# Editing a nanobody against a Chitinophaga LytTr DNA-binding domain-containing protein

The target was a LytTr DNA-binding domain-containing protein from Chitinophaga.

Target sequence: MPTKGGIRKMINSNQIIYIKVHLTNSIIKFSDGHSLVMQLSLKQFEARLPPELFCRTHRNYIVCLDHVISVAESHIAVTAEKEGIPLSENYKKNFYSHFIVI

Starting nanobody sequence: EVQLVESGGGVVQPGRSLRLSCAASGFSVSSGFVHWVRQAPGKGLEWIGYIGIGGSTAYNPSLKSLVTISRDDSTNTLYLQMNSLRAEDTAIYYCAKKERGRGVLYGGFVFGYWGKGTLVTVSS

Computed backbone of the complex, before any changes:
């Protein structure tokens, strides 16, 4: 499992695209295509991750803001991933607060 | 200072090919993800594709067979090759990059750095 220092290194090199719930664990998805399973909840991830770079978008998803390409009504497109990341209504206000909307 | 400058646009006949260039400065094109986006007259922004770390590419599925994105790291320049051009490909073509940290959301896209665009007109 990555240590606190290991997570910081992954953040600094912009490797993490998103984190999702899978069964009783979480999966970190990386820009090179690999994944890491961790026994941390998304709430615990939110407490450890810099909030200016990572944002909860759904009860089951945290996205790295640096990997967002575009935002649709209910989905977020990210780099290196075919599937859209869900953006549910309860998370929209906080998600959009990270942007200057023009 | 990050800058992106597109060039290579112009008037072309349908069925022809065209290669656009995006000269980048203030960052290395090999260090992240740079995107091509277009806007047809009276339409919204349409994402074309990107080239990213390790030379990886991805494309809008509706355009995948018509376009190729490449780059030259030694000149810090990206290219968009477009083939079999049609009238509906008439647009202003931009290269764009995500600003790290707080971004700008424009036309549904989060890119904070945009070029001025280069106009491609496909007309007989």
């Amino acid at each position: 499992m990555p240590t606190k220092g290991g997570i910081r290194k992954m953040i600094n090199s912009n490797q993490i695209i998103y984190i999702k719930v899978h069964l009783t664990n979480s999966i970190i998805k990386f820009s090179d295509g690999h994944s890491l399973v961790m026994q941390l909840s998304l709430k615990q991830f939110e407490a450890r991750l810099p909030p200016e770079l990572f944002c909860r978008t759904h009860r089951n998803y945290i996205v790295c803001l640096d990997h967002v390409i575009s935002v649709a009504e209910s989905h977020i497109a990210v780099t290196a991933e075919k599937e859209g990341i869900p953006l549910s209504e309860n998370y929209k206000k906080n998600f959009y607060s990270h942007f200057i909307v023009i | 200072e990050v800058q992106l400058v597109e060039s290579g646009g112009g008037v072309v006949q349908p069925g022809r090919s065209l290669r656009l260039s995006c000269a980048a400065s203030g960052f290395s094109v090999s260090s992240g993800f740079v995107h091509w986006v277009r806007q047809a007259p009276g339409k919204g922004l349409e994402w074309i594709g990107y080239i990213g770390i390790g030379g990886s590419t991805a494309y809008n599925p509706s355009l995948k067979s018509l376009v190729t994105i490449s780059r030259d790291d030694s000149t810090n320049t990206l290219y968009l090759q477009m083939n079999s051009l049609r009238a509906e490909d008439t647009a202003i073509y931009y290269c764009a990059k995500k600003e790290r940290g707080r971004g700008v959301l424009y036309g549904g896209f989060v890119f904070g750095y945009w070029g001025k665009g280069t106009l491609v007109t496909v007309s007989s």

All structures and binding effects described here were computed, not measured.

## CDR3 and the target's hydrophobic surface

Round 1 changed valine 110 to tyrosine in the binder's CDR3 (numbered sequentially along the chain). Val110 had packed against target Val68, Ile69 and Phe99, with a hydrogen bond between its backbone and that of Ile69. Predicted affinity was lower, and the starting design was retained. The variant could not be placed reliably on the target, but a phenol ring was plausibly too bulky where the two backbones ran so close.

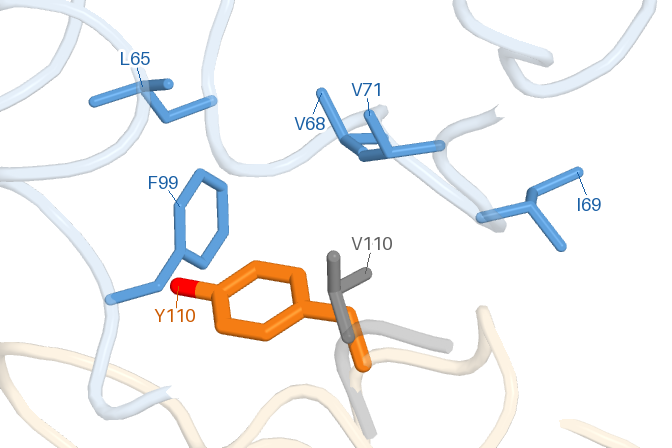
Valine 110 to tyrosine, with the old side chain in gray, the new one in orange, and target Leu65, Val68, Ile69, Val71 and Phe99 in blue. Here and below, any dashes link polar atoms that lie close in one sampled model; the text follows the consensus of the predictions, so the two can differ.

In round 2, the edit was arginine 102 to asparagine, at a CDR3 position that had rested against target Ile100. It was predicted to diminish binding and was dropped. No dependable arrangement of the complex emerged. Asparagine may have been too short and polar to replace the contact offered by arginine's long aliphatic stem.

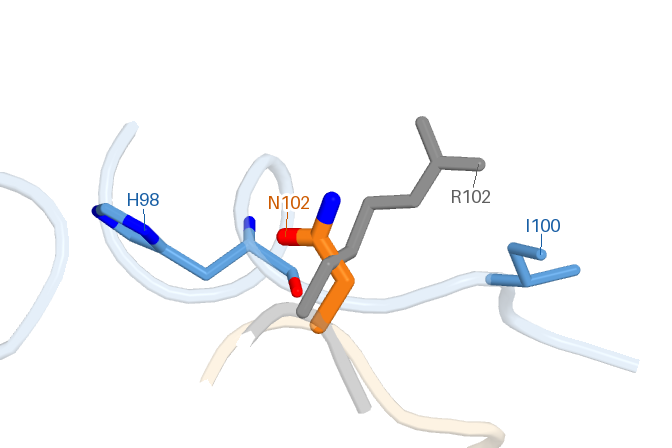
Arginine 102 to asparagine, beside target His98 and Ile100.

Round 3 changed glutamate 99 to arginine, at a CDR3 position with no persistent target contact. The predicted effect was positive, and this variant became the best design so far. Arg99 made no lasting contact either, so direct interactions did not explain the gain. Reversing the charge might have altered longer-range electrostatics or the loop's preferred shape.

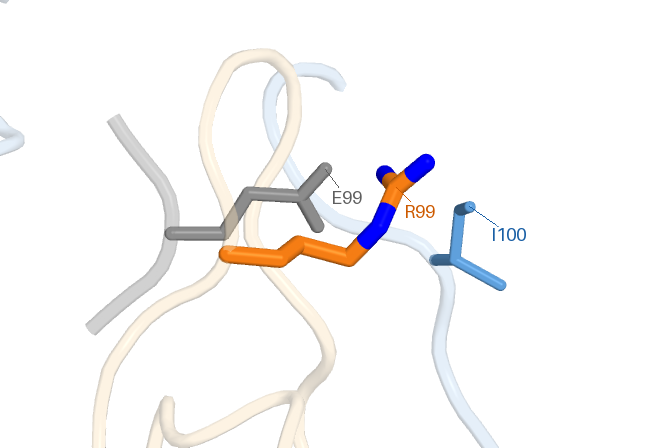
Glutamate 99 to arginine, shown with target Ile100.

Round 4 combined valine 104 to methionine with leucine 105 to tryptophan. In CDR3, Val104 had touched target Ile102, while Leu105 had sat among target Val71, Tyr96, Phe99 and Val101 and formed backbone hydrogen bonds with Ile100 and Ile102. The pair was computed to be strongly unfavorable, and neither edit was kept. The binder's placement became uncertain. Crowding by the large indole was a reasonable explanation, although this round could not separate the two edits.

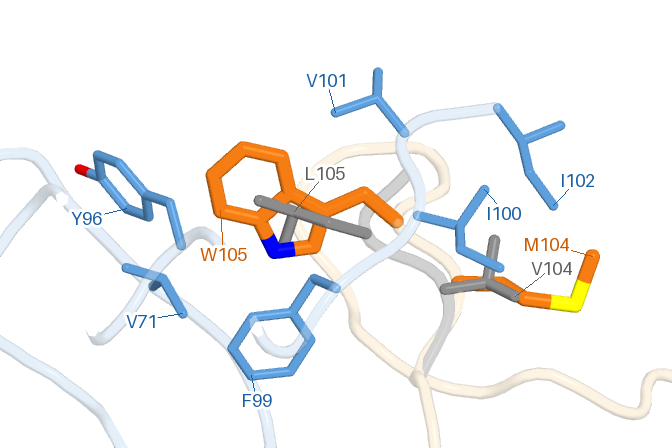
Valine 104 to methionine and leucine 105 to tryptophan, with target Val71, Tyr96 and Phe99 through Ile102.

Round 5 changed leucine 105 to alanine, within that same hydrophobic pocket of the target. Predicted affinity was lower than for the best design so far, so leucine stayed. The complex had no well-defined geometry, but a lone methyl group probably left much of the pocket unfilled.

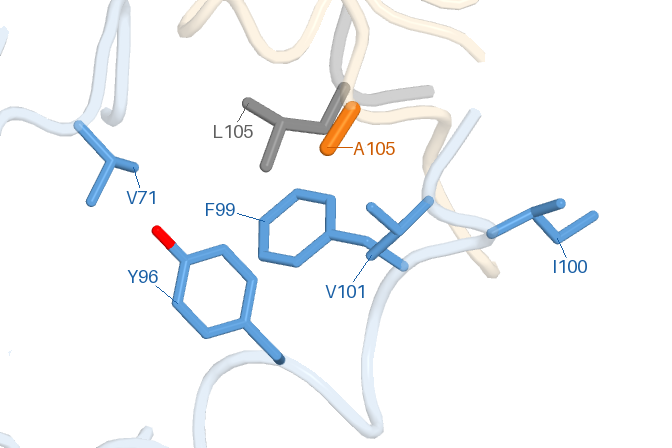
Leucine 105 to alanine, among target Val71, Tyr96, Phe99, Ile100 and Val101.

## The region around target Asp66 and His67

Round 6 paired phenylalanine 33 to arginine in CDR1 with glycine 103 to glutamine in CDR3. Phe33 had leaned on target Thr79, and Gly103 had shared a backbone hydrogen bond with target Ile100. Together the edits were predicted to boost binding, and both were carried forward alongside Arg99.

Arg33 formed hydrogen bonds to target His67 and the backbone of Asp66. Gln103 preserved the bond to target Ile100, packed against Phe99 and hydrogen-bonded to the backbone of Leu65. In the binder's framework, Trp47 gained contact with target Thr79, and Pro61 with target Glu81 and Lys82. Meanwhile, binder His35 left target Ile69, and binder Tyr50 and Lys98 lost hydrogen bonds to the target backbone at Ala80 and Leu65, respectively. The long polar side chains probably helped by reaching new hydrogen-bond partners, but neither could be credited alone.

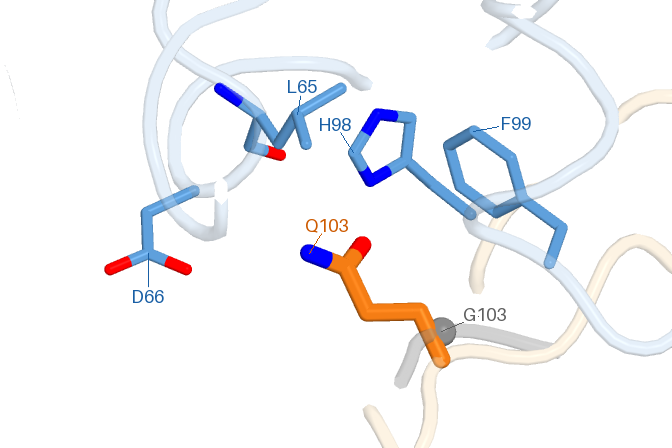
Glycine 103 to glutamine, with target Leu65, Asp66, His98 and Phe99.

## The middle of CDR3, between target Val71 and Ile102

Round 7 changed leucine 105 to phenylalanine, at the binder position enclosed by target Val71, Tyr96, Phe99 and Val101. The predicted effect was strongly negative, and the edit was discarded. Phe105 nevertheless kept the same neighbors and backbone bonds, while binder Lys98 regained its bond to target Leu65 and binder Val110 picked up contact with target Phe99. These contacts did not account for the loss. A flat, rigid ring may have fitted the pocket less comfortably than branched leucine.

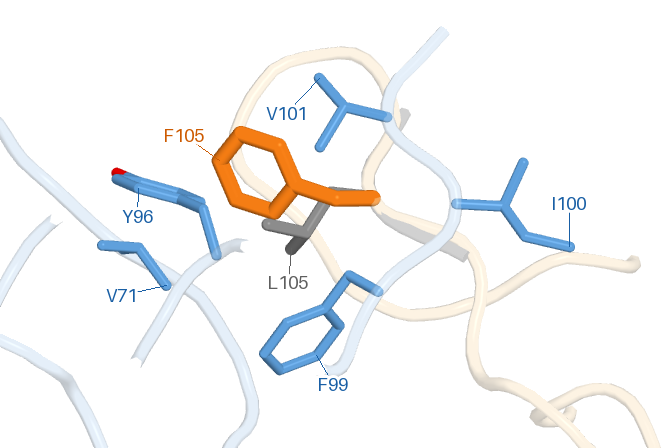
Leucine 105 to phenylalanine, among target Val71, Tyr96, Phe99, Ile100 and Val101.

In round 8, leucine 105 to tryptophan was tested alone in that pocket. Predicted affinity was much lower, and leucine again remained. The variant found no reliable position on the target. Tryptophan was thus sufficient for a large predicted loss without the methionine of round 4. Taken with alanine and phenylalanine, it suggested a pocket that selected for size and shape as well as hydrophobicity.

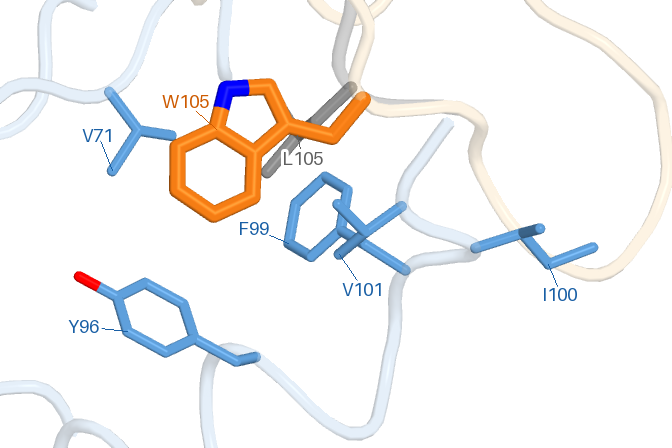
Leucine 105 to tryptophan, among target Val71, Tyr96, Phe99, Ile100 and Val101.

Round 9 changed valine 104 to leucine, where the binder had touched target Ile102. Predicted affinity was essentially unchanged, and valine was retained. Leu104 reached target Ile100 as well as Ile102, but the added contact apparently contributed little.

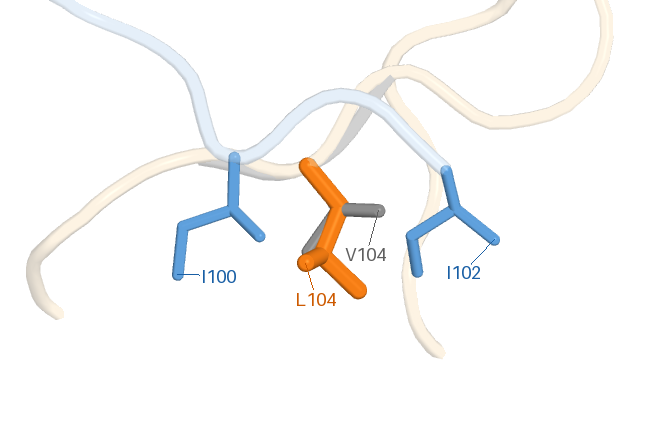
Valine 104 to leucine, beside target Ile100 and Ile102.

Round 10 introduced glycine 108 to methionine and phenylalanine 109 to methionine, both in CDR3. The backbone of Gly108 had hydrogen-bonded to that of target Val71, and Phe109 had covered target Ile69 and Ser70. The combination was predicted to diminish binding sharply and was not adopted. No trustworthy bound arrangement resulted. A side chain at binder position 108 could have disrupted the close backbone pairing, or the missing ring could have cost packing; the two effects were not separated.

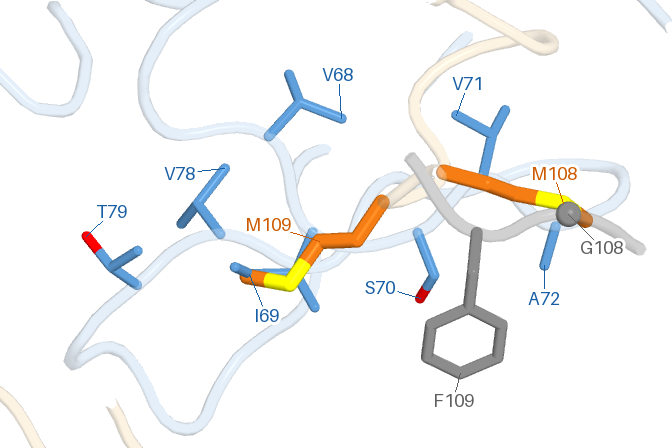
Glycine 108 to methionine and phenylalanine 109 to methionine, overlaid on the earlier design's pose, with target Val68 through Ala72, Val78 and Thr79.

Round 11 changed valine 104 to isoleucine, again opposite target Ile102. The edit was computed to be about neutral, leaving the best design so far in place. Ile104 touched the same target residue as valine had. Unlike its neighbor at 105, this binder position seemed tolerant, at least of branched aliphatic side chains.

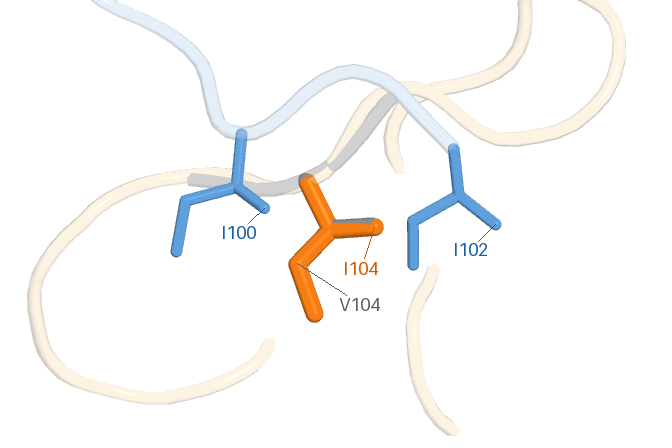
Valine 104 to isoleucine, beside target Ile100 and Ile102.

## The base of CDR3 and target Asp66 to Ile69

Round 12 changed phenylalanine 111 to methionine in CDR3, where the ring had lain against target Ile69. The predicted effect was negative, and the edit was set aside. Met111 had no consistent target contact, and binder Gln103 lost its hydrogen bond to the backbone of target Leu65. Binder Lys98 gained a bond to that backbone and binder Val110 met target Phe99, but these apparently did not compensate for the lost ring.

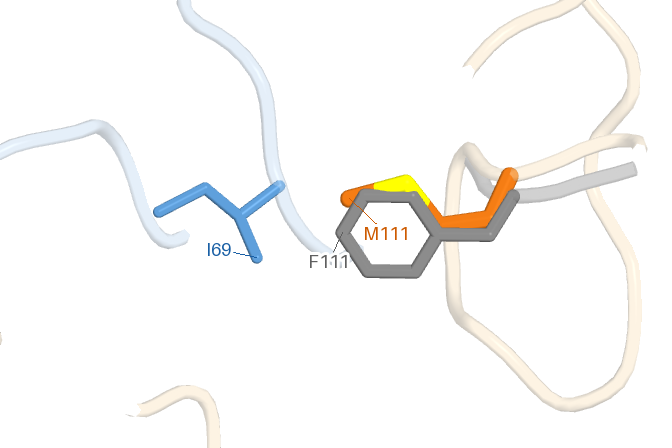
Phenylalanine 111 to methionine, shown with target Ile69.

In round 13, the edit was phenylalanine 111 to asparagine, at the same contact with target Ile69. It was computed to be highly unfavorable and was not kept. Asn111 did not stay in touch with the target, and the bond from binder Gln103 to target Leu65 again disappeared, although binder Tyr50 gained contact with target His67. A small polar amide was probably a particularly poor partner for isoleucine.

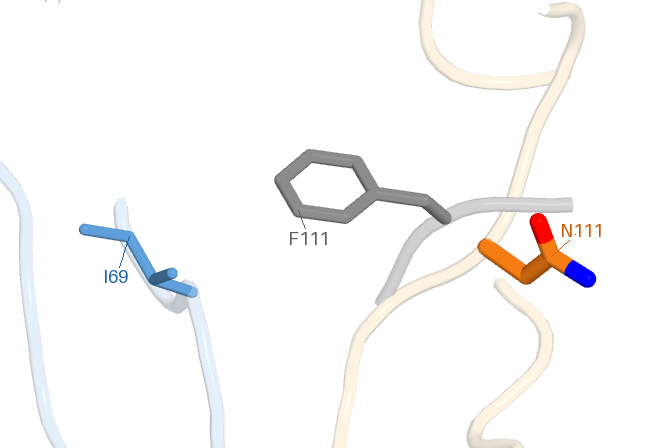
Phenylalanine 111 to asparagine, shown with target Ile69.

Round 14 changed phenylalanine 111 to leucine, once more replacing the ring beside target Ile69. Predicted affinity was lower, so phenylalanine stayed. Leu111 held no stable target contact, and binder Gln103 again lost its bond to target Leu65. Binder Arg33 exchanged its hydrogen bond to the backbone of target Asp66 for a salt bridge with that residue. Across these replacements, hydrophobicity seemed to limit the damage, but only phenylalanine maintained contact with target Ile69, perhaps also bracing the loop.

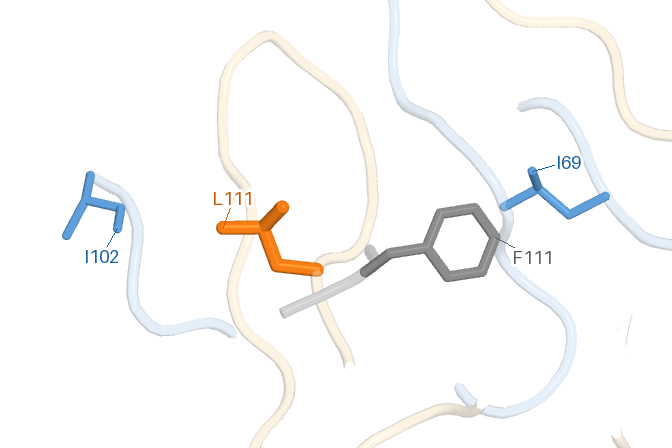
Phenylalanine 111 to leucine, shown with target Ile69 and Ile102.

Round 15 changed valine 110 to threonine. In the best design so far, Val110 had contacted target Val68 and Ile69 and paired with the Ile69 backbone. Predicted affinity was higher, and the edit was carried forward. Thr110 kept the backbone pairing, added hydrogen bonds to the backbones of target Val68 and Ile69, and packed against Val68 and Phe99. Threonine resembles valine in shape, with a hydroxyl in place of one methyl. It probably satisfied nearby backbone groups without the bulk of the tyrosine tried in round 1.

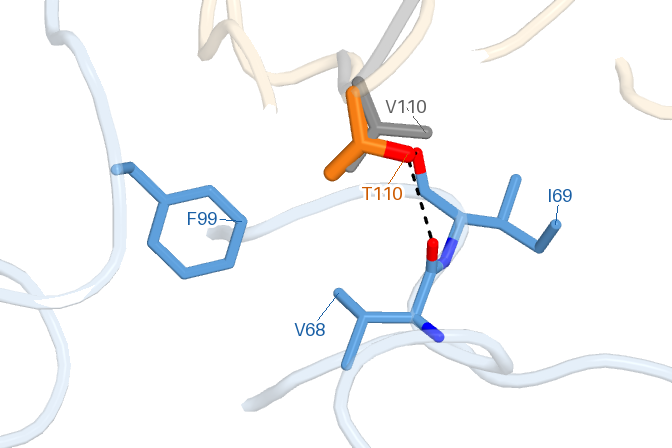
Valine 110 to threonine, with target Val68, Ile69 and Phe99.

Round 16 changed lysine 98 to leucine near the start of CDR3. Lys98 had lain against target Asp66 and hydrogen-bonded to the backbone of target Val68. This edit was predicted to diminish binding greatly, and lysine was retained. Leu98 only grazed target Asp66, which gained a hydrogen bond from binder Gln103. The likely cost was the loss of a long, positively charged hydrogen-bond donor beside an acidic residue.

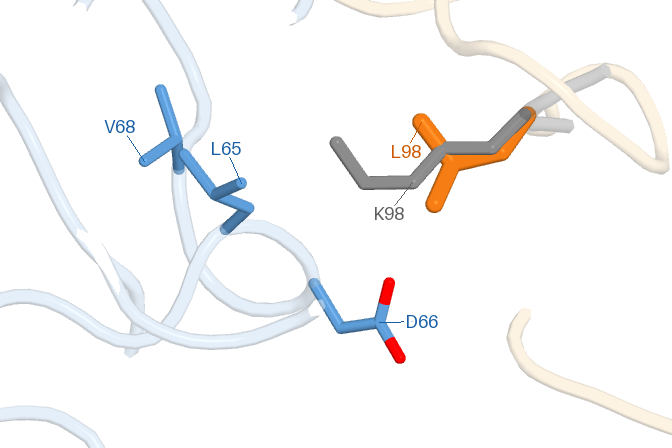
Lysine 98 to leucine, with target Leu65, Asp66 and Val68.

## The interface as a whole

The best design overall carried phenylalanine 33 to arginine, glutamate 99 to arginine, glycine 103 to glutamine and valine 110 to threonine. Its predicted affinity was much higher than that of the starting design, and its interface was modelled with confidence.

Final nanobody sequence: EVQLVESGGGVVQPGRSLRLSCAASGFSVSSGRVHWVRQAPGKGLEWIGYIGIGGSTAYNPSLKSLVTISRDDSTNTLYLQMNSLRAEDTAIYYCAKKRRGRQVLYGGFTFGYWGKGTLVTVSS

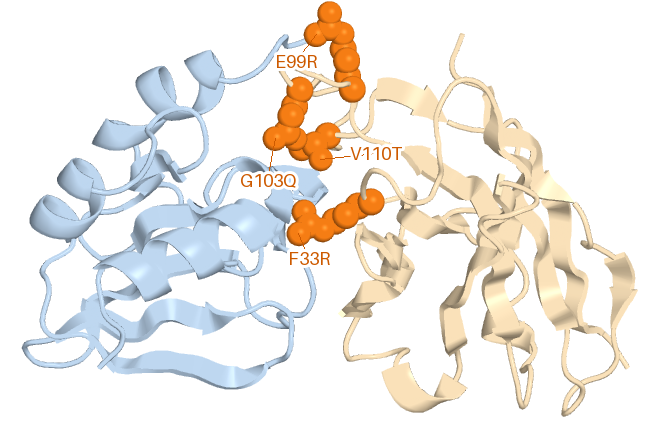
The whole final complex, with the target in pale blue, the binder in pale orange and the side chains that differ from the start as orange spheres.

The predictions favored a CDR3 that paired with the target backbone at Ile69, Val71, Ile100 and Ile102 while fitting the hydrophobic surface between them. On the binder, that meant leucine at 105, phenylalanine at 111 and a compact side chain at 110, preferably threonine. Valine, leucine and isoleucine served about equally at 104. Around this core, the predictions favored keeping binder Lys98, Arg102 and the Gly108 and Phe109 pair, and adding Arg99 and the jointly tested hydrogen-bond donors Arg33 and Gln103. They argued against aromatic bulk at 105 or 110, shrinking 102 or 105, removing the ring at 111, and replacing the lysine beside target Asp66 with a nonpolar side chain.